Q: The target is CALM1, the calcium sensor calmodulin: MADKLSEQQIIEFREAFSVYDKDGDGIIAIKELFKVMWSLGQNPTESEMEKILQDVDPDGEGTIDFPDFLTVMAKRQKDTEQEEELRAAFRAFDMDHNGIIE

The starting design is a 72-residue minibinder: SSKKERKEMLMILLEKAEEQKEILERIYEKVKEEKKEDEDDIELEIILKELEFDIHNLEFQIVYARLQIRRQ

How does it sit?

A: Its second helix lies along the target. Binder E52, F53 and H56 meet target W38, while binder F60 rests among target I30, L33, F34, M49 and L53. Farther along, binder R66 and R70 form salt bridges with target E46 and E50. All structures and effects on binding here come from computation, not experiment.

Q: What does H to Y at position 56 do? The histidine touches target F34, W38 and N43.

A: This is expected to be a stronger binder, and becomes the working design. Y56 hydrogen-bonds to the target's F34 backbone and contacts its F34, W38, P44 and M49, while binder K21 gains a salt bridge to target E46. The longer aromatic probably fills this hydrophobic patch better, although neighbouring binder residues lose some packing.

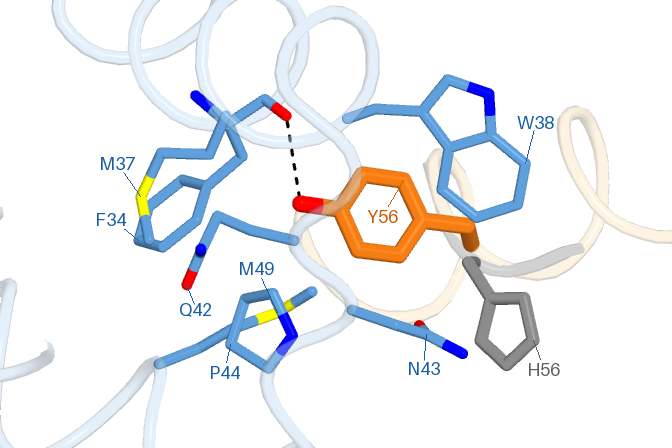
H to Y at 56 near target F34, W38 and M49, with the old side chain gray, the new orange and target residues blue. Each close-up shows one of several predicted models, with close polar atoms joined by dashes; the text counts only contacts that most of the models share.

Q: And A to L at position 17, a first-helix site with no lasting target contact?

A: Predicted binding is about the same, so the edit is dropped. Leucine does not engage the target either.

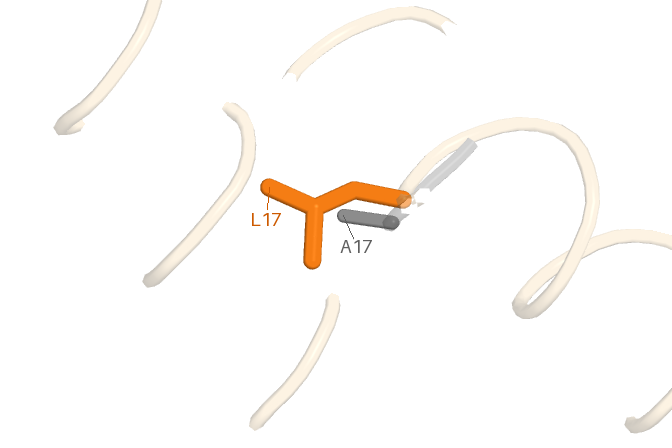
A to L at 17, with no target residue nearby.

Q: What about K to V at 21, F to I at 53 and Y to H at 56? K21 pairs with target E46, F53 touches target W38, and Y56 bonds to the target's F34 backbone.

A: A far weaker binder is expected, and the working design stands. No reliable placement emerges. Undoing the helpful tyrosine plausibly contributes, but the edits cannot be separated.

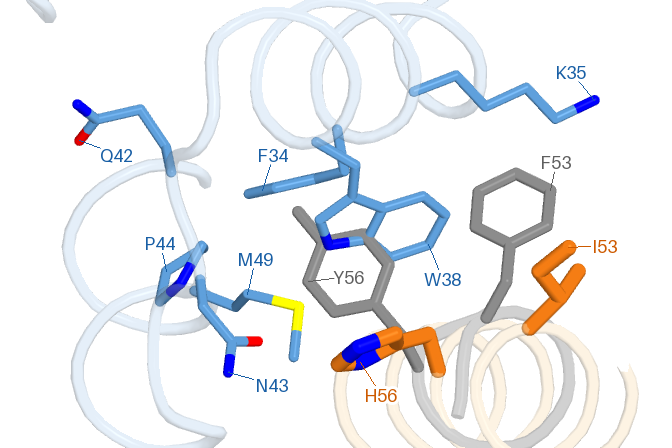
Y to H at 56 and F to I at 53, near target F34, K35 and W38.

Q: Suppose Y to T at 56 comes with L to V at 67? Y56 lies against target F34 and W38, and L67 against target E50, L53 and Q54.

A: This design is expected to bind far more weakly and is set aside. Its position on the target is uncertain; both shorter side chains may fail to reach their partners.

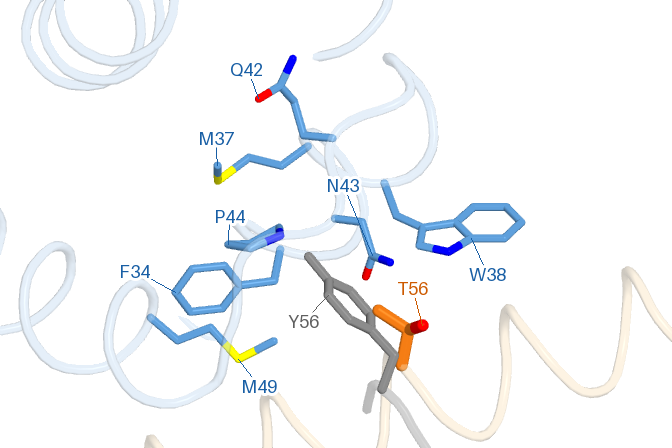
Y to T at 56, beside target F34, W38 and P44.

Q: How about F to Q at 53, L to F at 67 and R to E at 71? The originals touch, respectively, target W38, the patch around target L53, and the backbone of target D57 and P58.

A: The prediction is a much weaker binder, so none is kept. With no dependable pose, the cause is unclear, though glutamate could be repelled by the target's acidic loop.

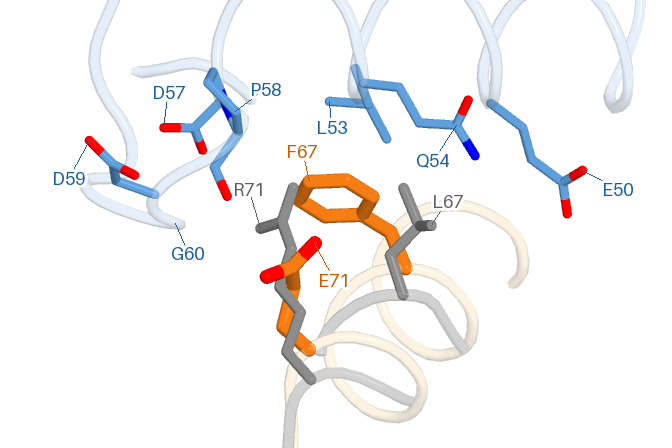
L to F at 67 and R to E at 71, near target L53, D57 and P58.

Q: What of M to A at position 9, which makes no steady target contact from the first helix?

A: Expected binding hardly moves, and M9 stays. Alanine is also outside the interface, although binder E59 picks up contact with target M49.

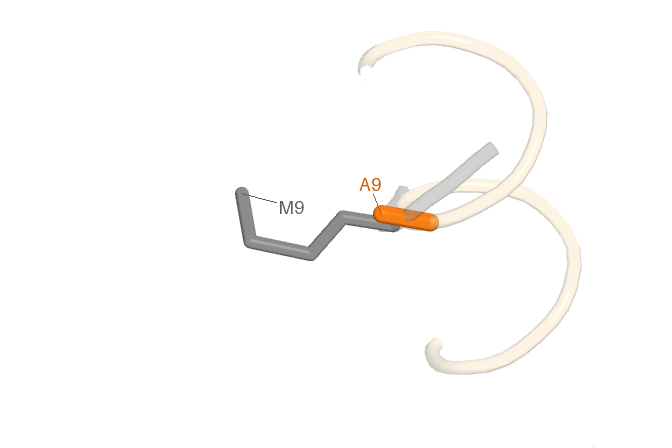
M to A at 9, with no target residue in range.

Q: And F to M at 53 with F to W at 60? F53 touches target W38, and F60 sits among target I30, K31, F34 and L53.

A: The pair is expected to make a far weaker binder and is discarded. M53 still meets target W38, while W60 trades target I30 and K31 for M37 and M49. Tryptophan may be too bulky here, but losing the ring at 53 could also matter.

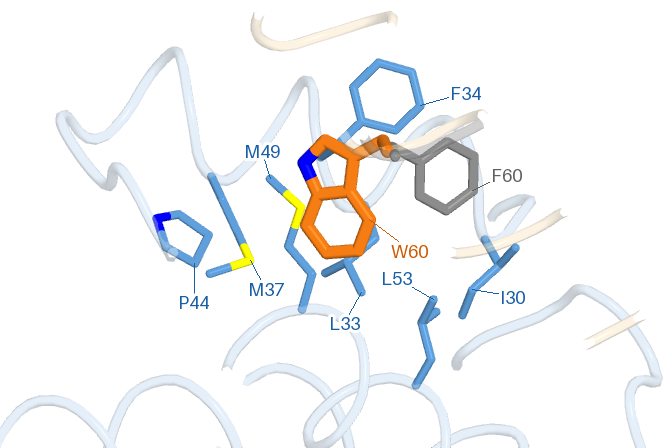
F to W at 60, among target I30, F34, M37 and L53.

Q: What happens with F to Y at 53 and N to M at 57? F53 leans on target W38, and N57 only grazes target K35.

A: A stronger binder is predicted, and both edits join the working design. Y53 keeps a ring against target W38, M57 rests on target K35, and binder E59 meets target M49. Methionine may suit the lysine's hydrocarbon stem, though neither edit earns credit alone.

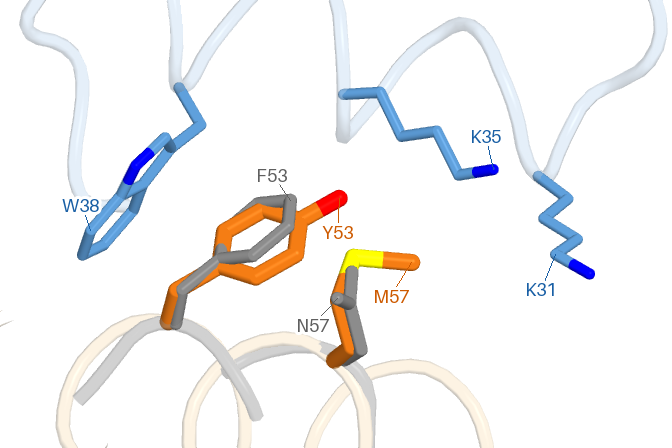
F to Y at 53 and N to M at 57, beside target K31, K35 and W38.

Q: Next, Y to V at 53 and E to Y at 59? Y53 contacts target W38; E59 touches target M49 and the similarly charged E46.

A: This is expected to be a far weaker binder, leaving the working design unchanged. The model cannot place it reliably, so contacts offer no explanation.

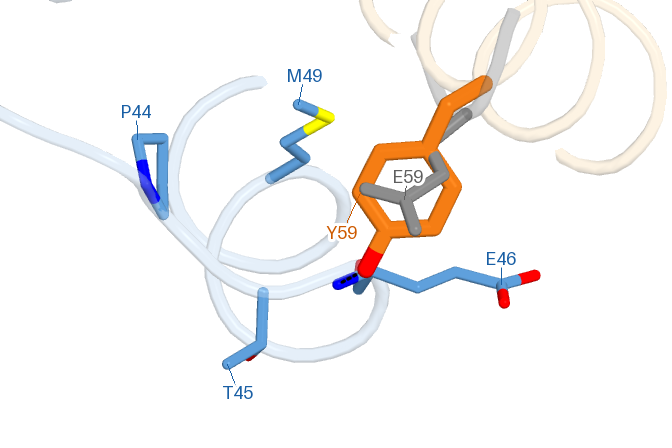
E to Y at 59, near target E46 and M49.

Q: Does A to L at position 17 matter in this working design? A17 still has no stable target contact.

A: No appreciable change is predicted, and alanine stays. Leucine again finds no partner, though binder Y64 and L67 lose touch with target I30 and E50, respectively.

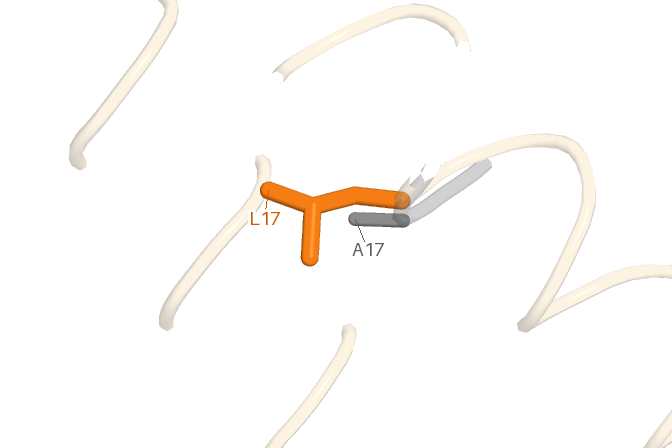
A to L at 17, with no target residue close enough to draw.

Q: What about E to Y at 59 with V to P at 63? Both originals touch target E46 and M49, and V63 also meets target E50.

A: Binding is expected to be much weaker, so neither carries forward. Y59 contacts target T45 and E46, and P63 target E46, E50 and L53; both leave target M49. Proline lacks a backbone hydrogen-bond donor and may also distort the helix.

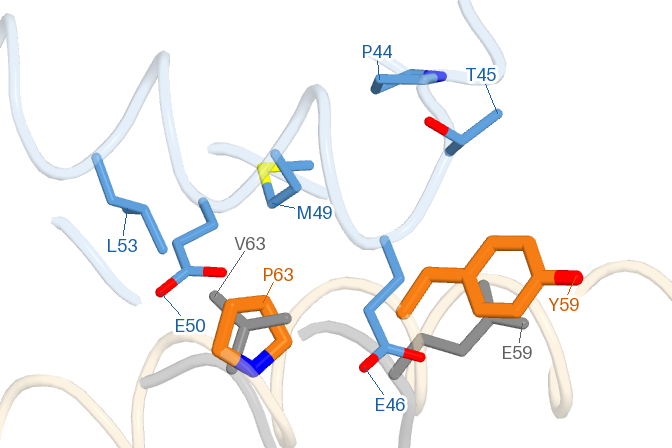
V to P at 63 and E to Y at 59, near target E46, M49 and E50.

Q: And Y to L at 53, Y to Q at 64 and R to Q at 70? These touch target W38, I30 and E50, respectively.

A: A far weaker binder is expected, and the edits are dropped. No trustworthy arrangement emerges, but giving up aromatic packing and a salt bridge together is a plausible cause.

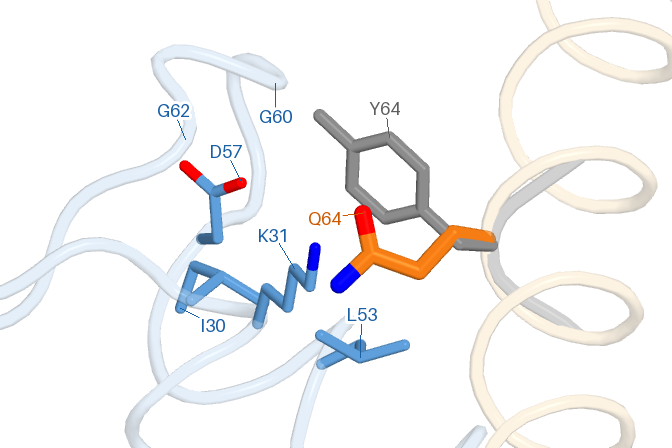
Y to Q at 64, overlaid on the earlier design's pose, near target I30, L53 and D57.

Q: What does L to K at position 67 do alone? The leucine lies against target E50 and L53.

A: It is expected to give a weaker binder, so leucine remains. K67 touches target L53 and hydrogen-bonds to the target's D57 backbone, but binder R71 loses its own bond there, and binder Y64 leaves target I30. The new bond seems a poor exchange for the lost contacts.

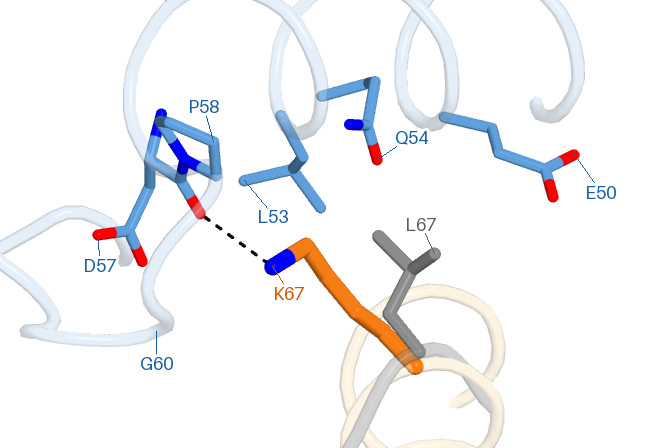
L to K at 67, beside target E50, L53 and D57.

Q: How about F to I at 60 and L to I at 67? F60 contacts target I30, K31, F34, M49 and L53; L67 contacts target E50 and L53.

A: The design is predicted to be a far weaker binder and is not kept. I60 retains only target F34 and M49, and I67 only target L53. Shape and reach apparently matter as well as hydrophobicity.

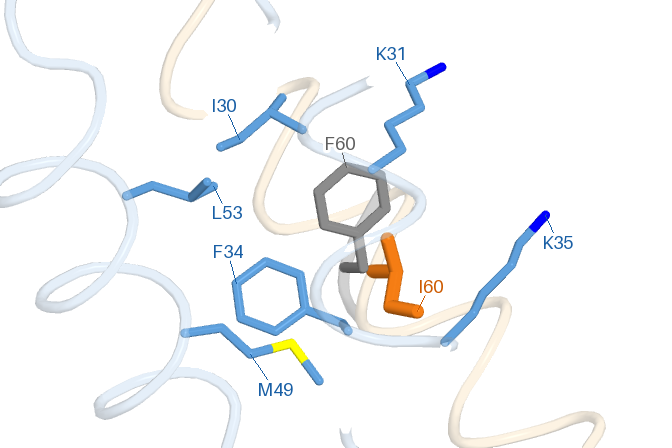
F to I at 60, among target I30, F34, M49 and L53.

Q: And E to Y at position 59 by itself? The glutamate sits against target M49 and the negatively charged E46.

A: A weaker binder is expected, and the working design stands. Y59 touches the same residues, but binder F60 loses target M49. The ring may crowd its neighbour, outweighing any relief from charge repulsion.

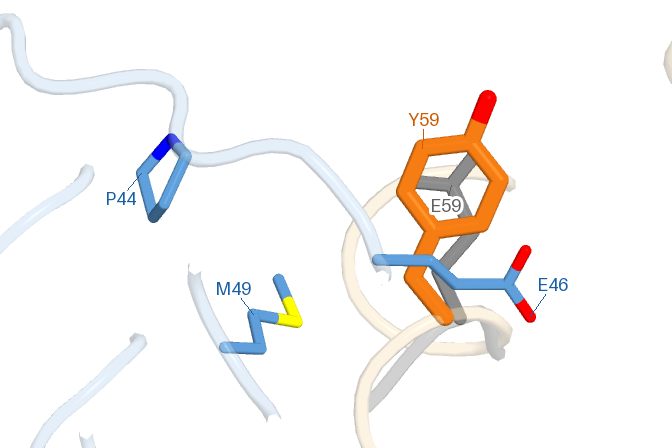
E to Y at 59, beside target P44, E46 and M49.

Q: What of A to L at 17, E to S at 59 and Q to D at 61? Only E59 has steady contacts, with target E46 and M49.

A: This is expected to be a stronger binder, and all three enter the working design. S59 keeps those contacts without the like charge, and D61 forms a salt bridge with target K31. L17 has no partner, and binder Y64 loses target I30. Better charge matching probably helps, though the contributions are not isolated.

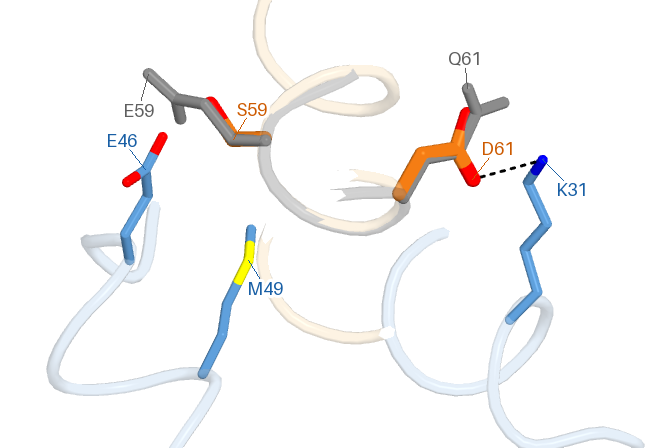
E to S at 59 and Q to D at 61, near target K31, E46 and M49.

Q: And K to Y at position 35 of the binder, a first-helix site without steady target contact?

A: Predicted binding is essentially unchanged, so lysine stays. Tyrosine likewise remains clear of the target.

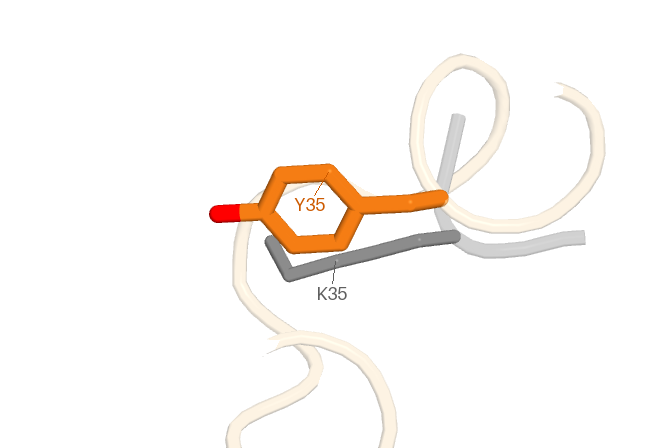
K to Y at binder position 35, with no target residue nearby.

Q: What about E to R at position 52, where glutamate rests on target W38?

A: An about equally strong binder is expected, and E52 is retained. Arginine only brushes target W38, suggesting that this contact contributes little.

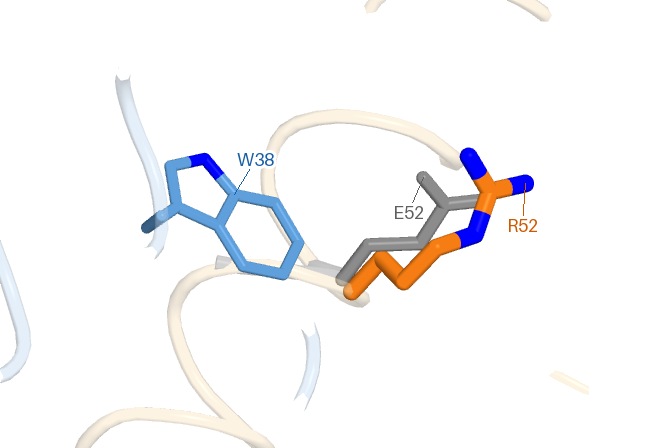
E to R at 52, beside target W38.

Q: Which design comes out best overall?

A: The one carrying L17, Y53, Y56, M57, S59 and D61. It has a confidently modelled interface and is expected to be a far stronger binder than the start: SSKKERKEMLMILLEKLEEQKEILERIYEKVKEEKKEDEDDIELEIILKELEYDIYMLSFDIVYARLQIRRQ

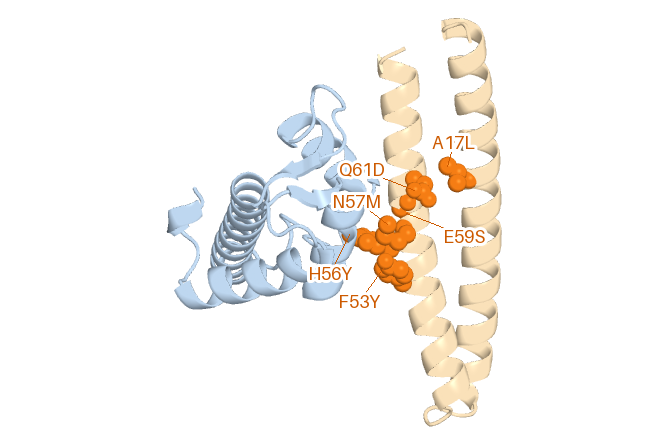
The final complex, with the target pale blue, the binder pale orange and side chains changed from the start as orange spheres.

Q: What does this target want from a binder?

A: The predictions favor a helix with aromatics against the target's hydrophobic patch around F34, W38 and M49. Tyrosine at binder position 56 has the clearest support, combining packing with a backbone hydrogen bond, and leucine is preferred to lysine at 67. Combined edits suggest phenylalanine at 60, an aromatic at 53, methionine at 57, valine at 63 and a small neutral residue at 59.

Around that core, the models favor complementary charges: binder K21 and R66 with target E46, binder R70 with target E50, and binder D61 with target K31. Binder R71 holds the target's loop backbone.

They disfavor tyrosine at 59 and, less certainly, proline within the helix, a larger or smaller residue at 60, or losing the ring at 53. Edits away from the interface, at binder positions 9, 17 and 35, make little predicted difference on their own.